Client: Which surface of the target does this nanobody cover?

Consultant: It covers a helix, a neighboring strand and the loop between them, where hydrophobic side chains lie among charged ones. The target is a DUF3343 domain-containing protein from Tissierellia.

Client: Here is the target sequence: MEFDCIITFDTMSYVLKFEKVLKQNNIKVQLKPVPREFSSSCGTCGAIYSEDLEKALSICKSEKIRYDEIFQLNK

And here is the starting nanobody: QVQLQESGGGLVQAGGSLRLSCKASGITVSNATMTWYRQAPGKERELVALIFRRGSIFTVDSVKGRFTISRDNVQNTVYLEMNNLKPEDTAVYYCNADDLRTFTQYWGQGTQVTVSS

Backbone model:
């Protein structure tokens, strides 16, 4: 089972809140180091399945979590 | 004061192409996550494609390779280029802007796309 979407954040507190609220909503999420090819002020990102992206973004909106950028993994 | 105005919808034969536009005023499209949704009769509204503030794109599998989202920062407009249209693409298409600085969403009124066989 491989996550195919990563979401970056400005701060570690947003990343931790992201993980907490997604788990509360039964969305699979894994915190991972940001891959070296991406620049980020926070070195940790959240990995999810792309099929969950719309729901994950909806949760970010309702929980006031400011995500930065989203990348699909091509592997 | 923020307004999103969709245009470019219409009636087209299967296999045809359309380009939808979403012109924004009161908000800068490069400062928001811009999303196209669609809603077919009797169905729930569904996400089609998004473009994020720094230009990364997400497109749902059902339209991948056929639909392309893009953005023109000079015209402050987001586009959905739709190719190889199918009757199941028939829906009202909506533009959405999500301003992450204010956590506020804005919606357009929609534009009808009808694909005949």
């Amino acid at each position: 089972m491989e996550f195919d979407c990563i979401i970056t954040f400005d701060t570690m507190s947003y990343v931790l809140k992201f993980e907490k609220v997604l788990k509360q909503n039964n969305i699979k999420v894994q915190l991972k180091p940001v891959p070296r090819e991406f620049s980020s002020s926070c070195g940790t990102c959240g990995a999810i399945y792309s099929e969950d992206l719309e729901k994950a973004l909806s949760i970010c909106k309702s929980e006031k979590i400011r995500y930065d950028e989203i990348f699909q993994l091509n592997k | 004061q923020v307004q999103l105005q969709e245009s470019g919808g219409g009636l087209v034969q299967a296999g045809g192409s359309l380009r939808l536009s979403c012109k924004a005023s009161g908000i800068t499209v490069s400062n928001a996550t811009m999303t196209w949704y669609r809603q077919a009769p009797g169905k729930e509204r569904e996400l089609v494609a998004l473009i994020f503030r720094r230009g990364s794109i997400f497109t749902v599998d059902s339209v991948k390779g056929r639909f392309t989202i893009s953005r023109d920062n000079v015209q402050n407009t987001v586009y959905l280029e739709m190719n190889n249209l199918k009757p199941e693409d028939t829906a009202v298409y909506y533009c959405n802007a999500d301003d992450l600085r204010t956590f506020t969403q804005y919606w357009g009124q929609g534009t009808q796309v009808t694909v005949s066989s």

Consultant: Numbering runs sequentially along each chain, with no antibody scheme. All structures and shifts in binding here come from computation, not measurement.

Client: The first step changes the binder's CDR2: R to S at position 53 and R to H at position 54. R53 hydrogen-bonds to the backbone of target Y67, while R54 forms a salt bridge with target D68 and contacts E69.

Consultant: The pair is predicted to weaken binding greatly. No reliable pose emerges, so I can only infer that this acidic stretch misses the arginines' charge and hydrogen bonds.

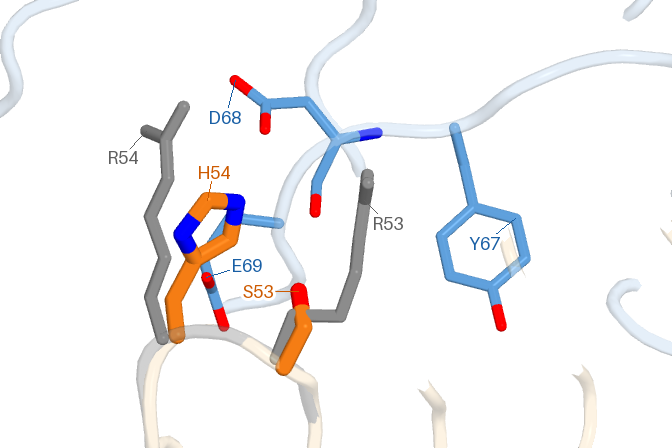
R to S at position 53 and R to H at position 54, overlaid on the earlier pose, with old side chains gray, new ones orange and target Y67, D68 and E69 blue. Dashes in these pictures mark polar contacts in a single prediction; the text follows the consensus of the predictions, so the two can differ.

Client: What about S to V at position 56 with L to V at position 100? Binder S56 hydrogen-bonds to target E69 and the I70 backbone; L100, in CDR3, rests against target Y67.

Consultant: This comes out far behind in the prediction, with no dependable placement. Valine lacks serine's hydroxyl, a plausible cause, though either replacement could be responsible.

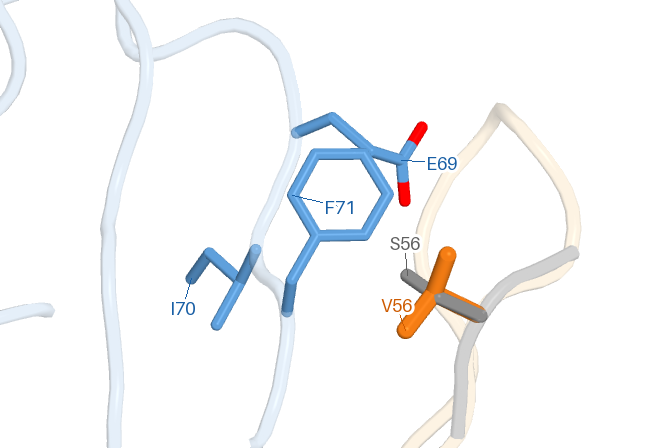
S to V at position 56, overlaid on the earlier pose beside target E69, I70 and F71.

Client: And S to P at position 56, the same hydrogen-bonding serine, with N to T at position 96, which only grazes target K61?

Consultant: They are expected to reduce affinity sharply, and the contacts are uncertain. Proline has neither a hydroxyl nor a backbone NH, which may suit the target strand poorly.

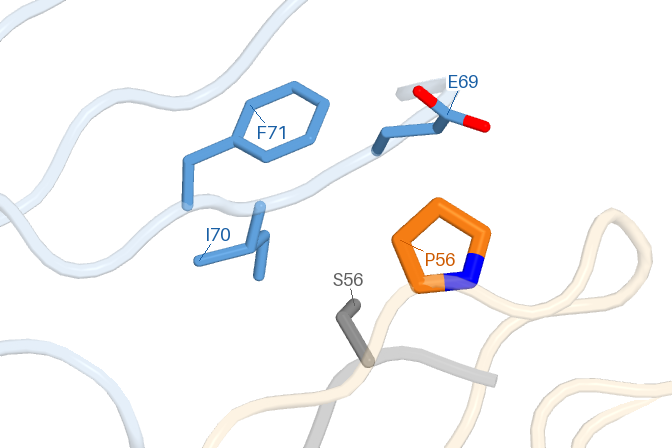
S to P at position 56, near target E69, I70 and F71.

Client: Next is F to R at position 52 with D to Q at position 98. Binder F52 lies against target L57, Y67 and I70, and D98 pairs with the charge of target K61.

Consultant: This step is predicted to destabilize the complex severely, leaving its geometry unresolved. Putting a charge on a hydrophobic patch and giving up a salt bridge could both contribute.

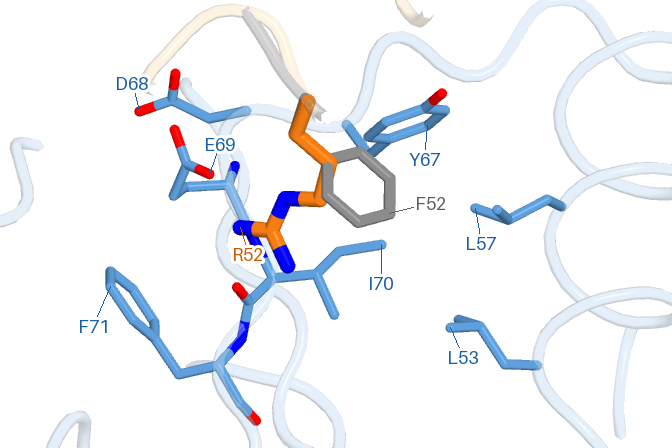
F to R at position 52, overlaid on the earlier pose near target L57, Y67 and I70.

Client: What does S to L at position 56 do alone, where serine bonds to target E69 and I70?

Consultant: It is predicted to be very harmful, and no trustworthy pose results. This isolates position 56: leucine probably brings too much bulk, and its side chain cannot hydrogen-bond.

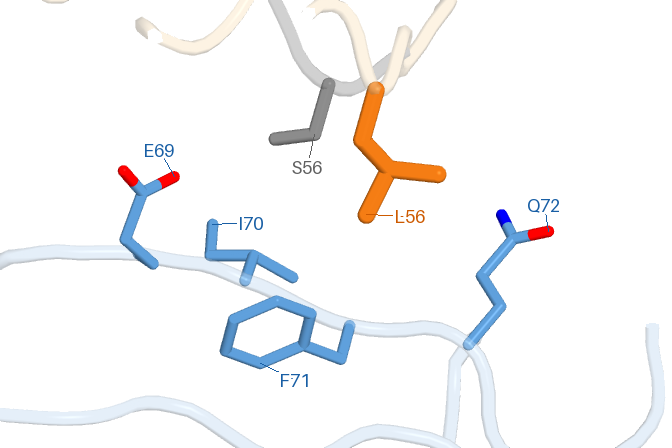
S to L at position 56, beside target E69 through Q72.

Client: How about F to I at position 52, on the hydrophobic patch, with N to D at position 96, at the fringe of target K61?

Consultant: Predicted binding is about unchanged, so the start remains the running best. Binder I52 touches target E69 and I70, D96 finds no lasting partner, and framework residues Y37 and L47 gain contacts with target E54. The aromatic ring seems dispensable.

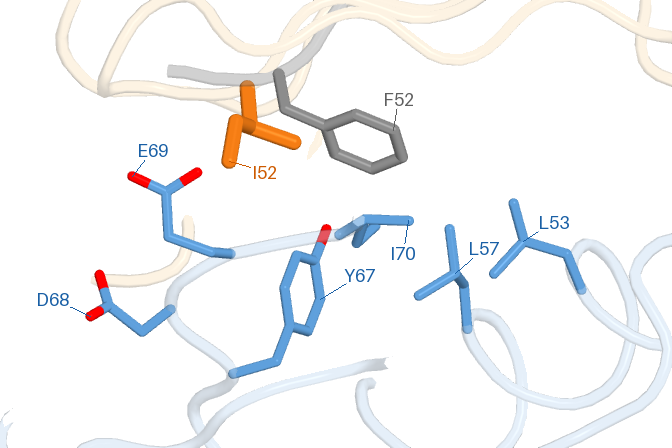
F to I at position 52, near target L57, E69 and I70.

Client: Then F to W at position 52, on that same patch, with D to N at position 98, the partner of target K61?

Consultant: That falls far behind in the prediction, without a settled pose. Tryptophan may be too large here, although the lost charge at position 98 could also matter.

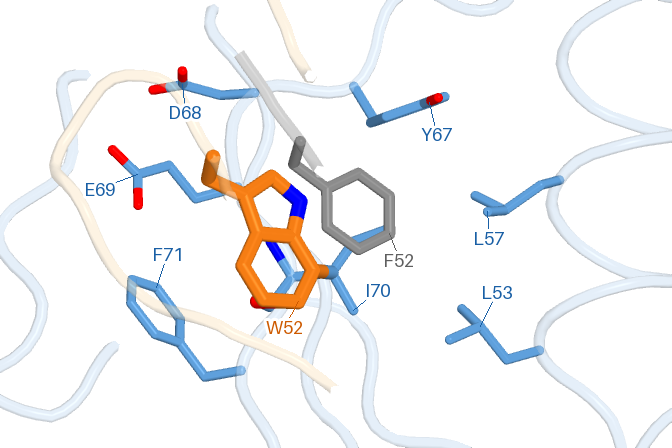
F to W at position 52, near target L57, Y67 and I70.

Client: What of R to F at position 53 and R to K at position 54, the arginines that hold target Y67 through E69?

Consultant: Together they are expected to reduce affinity. The arrangement is uncertain, but lysine keeps its position positive, whereas phenylalanine cannot donate the side-chain hydrogen bond to target Y67, making it the likelier cause.

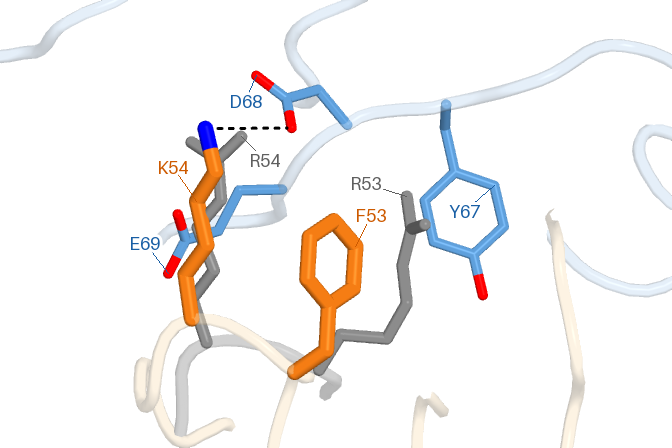
R to F at position 53 and R to K at position 54, with target Y67, D68 and E69.

Client: And R to Y at position 53 with S to A at position 56? The old side chains bond to the target backbone at Y67 and I70, respectively.

Consultant: Binding is predicted to weaken greatly, and the nanobody cannot be placed reliably. Alanine is small, so if position 56 contributes, the missing hydroxyl is a better explanation than crowding.

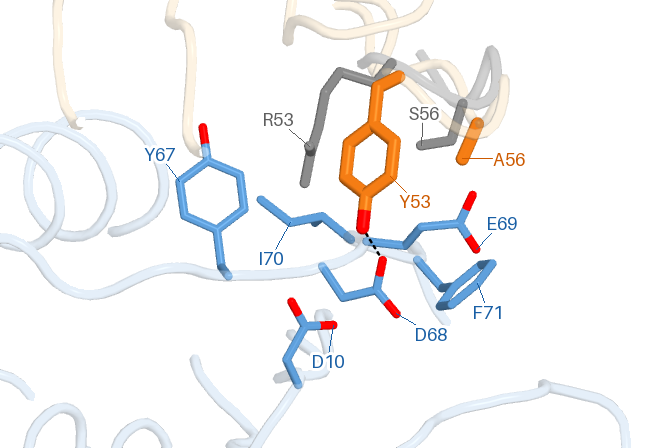
R to Y at position 53 and S to A at position 56, along target Y67 through F71.

Client: Consider T to I at position 33 with F to V at position 52. Binder T33, in CDR1, hydrogen-bonds to target Y67, which F52 also touches.

Consultant: These are predicted to be harmless but no real gain, so neither is kept. Binder I33 leans on target Y67, and V52 and L50 on target I70. New hydrogen bonds, from binder D98 to target Y67 and binder L47 to target E54, may offset what is lost.

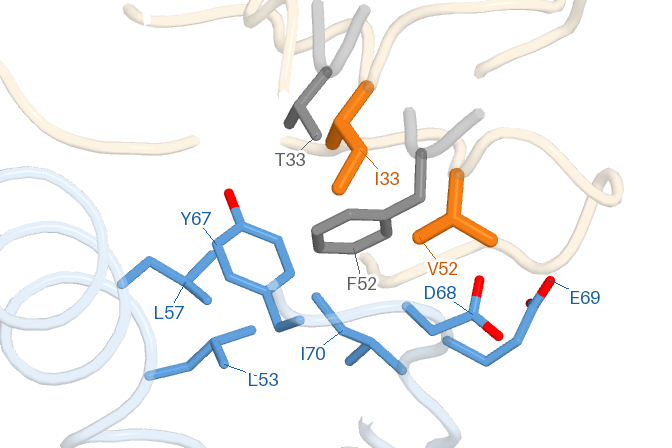
T to I at position 33 and F to V at position 52, near target Y67 and I70.

Client: What about R to L at position 53 with L to D at position 100? Both old residues contact target Y67.

Consultant: The pair is predicted to destabilize the complex, with no clear pose. It may cost both a hydrogen bond and hydrophobic cover for that tyrosine.

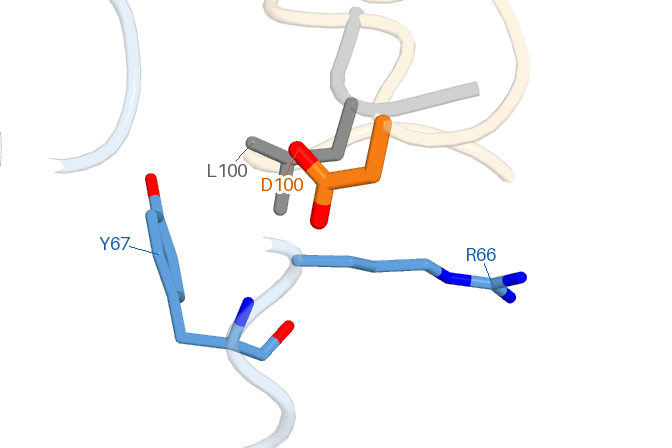
L to D at position 100, beside target R66 and Y67.

Client: And T to V at position 33 with F to I at position 52, again two neighbors of target Y67?

Consultant: The prediction is about level with the start, which stays the running best. Binder V33 meets target Y67, I52 meets target E69 and I70, and the hydrogen bonds from binder L47 and D98 reappear. Branched hydrophobic residues seem tolerated at both positions.

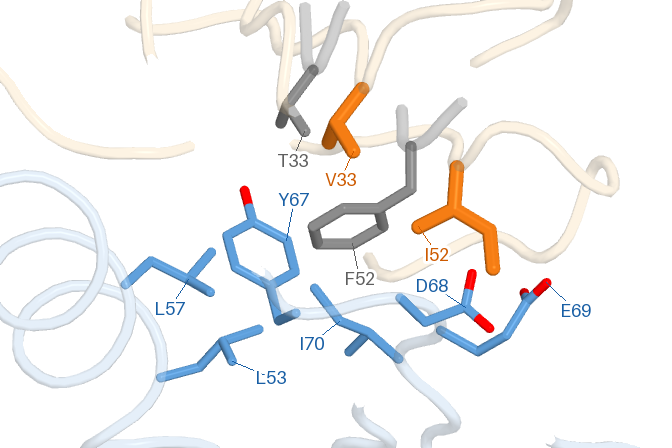
T to V at position 33 and F to I at position 52, near target Y67, E69 and I70.

Client: Next is F to V at position 52, on the hydrophobic patch, with R to K at position 54, which contacts target D68 and E69.

Consultant: This is expected to enhance affinity greatly and becomes the running best. Binder V52 sits against target E69 and I70, while K54 keeps the salt bridge to target D68. The backbones of binder L47 and T59 bond to target E54 and Q72, and F58 reaches target C5, though D98 eases off target K61. Less bulk may let CDR2 settle along the strand. Neither replacement brings a predicted gain in its earlier pairing, so neither gets sole credit.

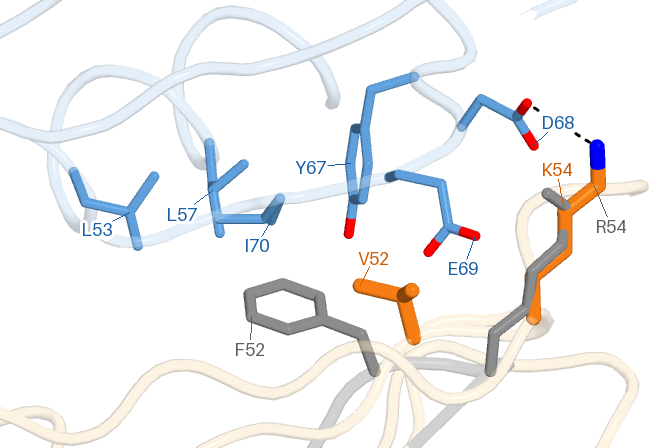
F to V at position 52 and R to K at position 54, near target D68, E69 and I70.

Client: From there, what about V to A at position 52 with D to Y at position 98? The valine touches target E69 and I70; the aspartate now only brushes target K61 and Y67.

Consultant: The pair comes out ahead in the prediction, and both carry forward. Binder A52 touches target E69, Y98 lies against target K61, and the backbones of binder R53, K54 and G55 gain hydrogen bonds to target E69. Alanine may allow a closer approach, but the tyrosine could contribute too.

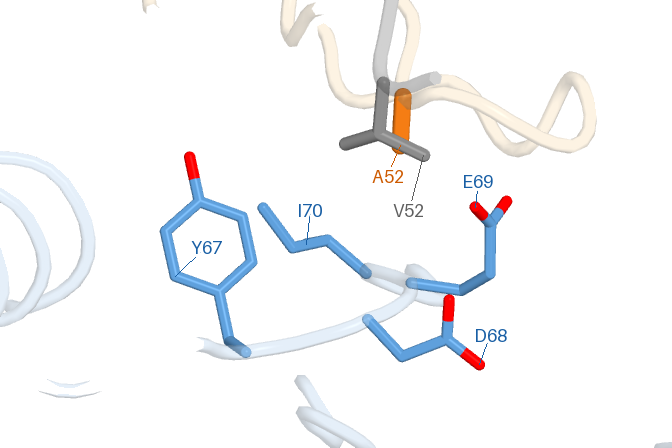
V to A at position 52, beside target Y67 through I70.

Client: And F to L at position 58? That CDR2 ring contacts target C5, S50, L53, I70 and Q72.

Consultant: It is predicted to be very harmful, so phenylalanine stays. Leucine no longer reaches target C5 or S50, and binder T59 loses its bond to target Q72. This pocket apparently needs the broader ring to fill it.

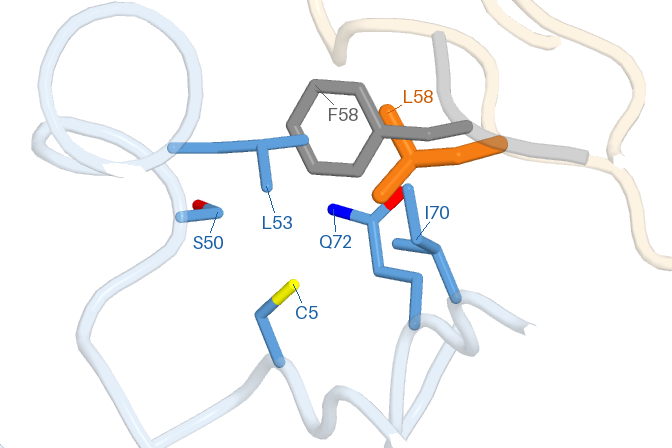
F to L at position 58, among target C5, S50, L53, I70 and Q72.

Client: What about Q to D at position 105, in CDR3? The glutamine rests on target K61 and hydrogen-bonds to it.

Consultant: That is predicted to strengthen binding and joins the running best. Aspartate keeps the contact and forms a salt bridge with the lysine, so the opposite charges likely explain the gain.

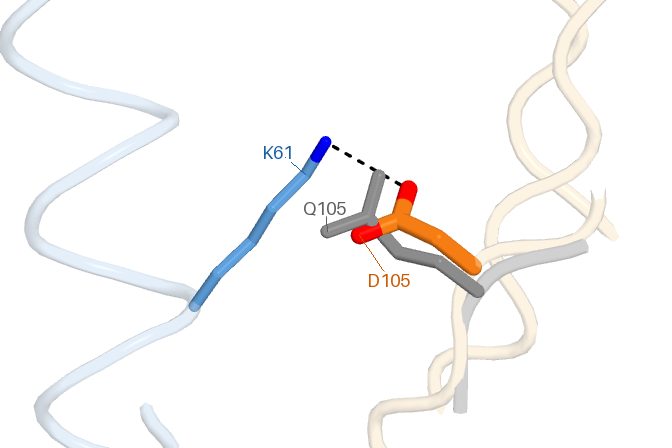
Q to D at position 105, beside target K61.

Client: And G to Y at position 55 with S to G at position 56? Both backbones bond to target E69; the serine also bonds through its hydroxyl and touches target F71.

Consultant: Affinity is expected to drop steeply, so neither is kept. Both backbone bonds persist and binder Y55 meets target F71, but the hydroxyl's bonds vanish, R53 loses its bonds to target Y67 and E69, and F58 leaves target I70. Losing serine may loosen the loop, though the tyrosine could also distort it.

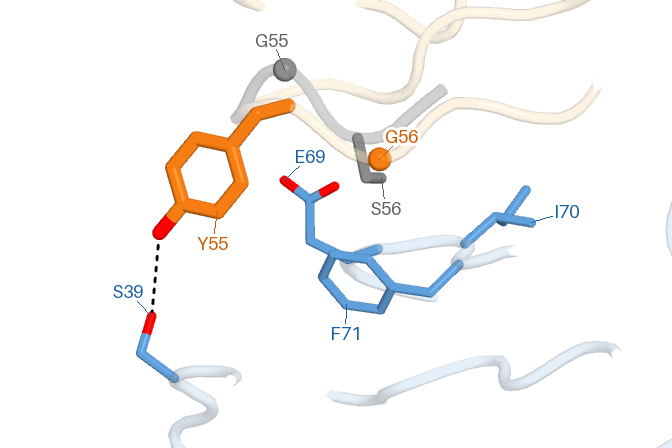
G to Y at position 55 and S to G at position 56, near target E69, I70 and F71.

Client: Which design is best overall?

Consultant: The one with F to A at position 52, R to K at position 54, D to Y at position 98 and Q to D at position 105. It comes out far ahead of the start in the prediction, with a confidently modelled interface.

Its sequence is: QVQLQESGGGLVQAGGSLRLSCKASGITVSNATMTWYRQAPGKERELVALIARKGSIFTVDSVKGRFTISRDNVQNTVYLEMNNLKPEDTAVYYCNAYDLRTFTDYWGQGTQVTVSS

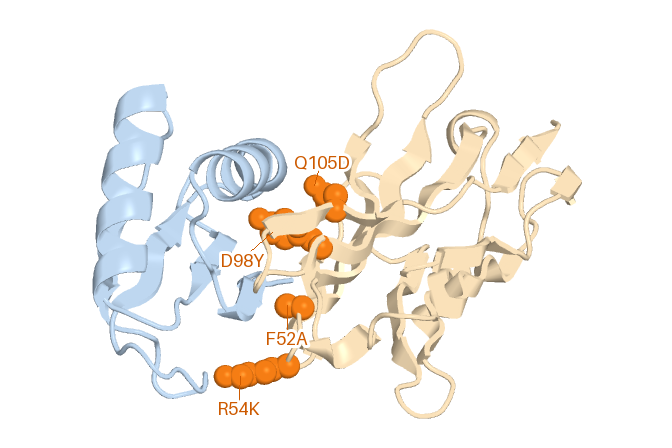
The final complex, with the target pale blue, the binder pale orange and side chains that differ from the start as orange spheres.

Client: So what does this target want from a binder?

Consultant: The predictions favor a CDR2 that hydrogen-bonds closely along target Y67 through Q72. In the binder, that means a small residue at 52, positive R53 and K54 facing target D68, serine at 56 and phenylalanine filling the pocket at 58. In CDR3, they favor D105 and Y98 against target K61, with L100 and F103 covering the target loop around R66.

They disfavor replacing binder S56 or trimming F58 to leucine. Tryptophan or arginine at 52 and replacements of R53 or L100 also look unfavorable, though that evidence comes only from paired changes.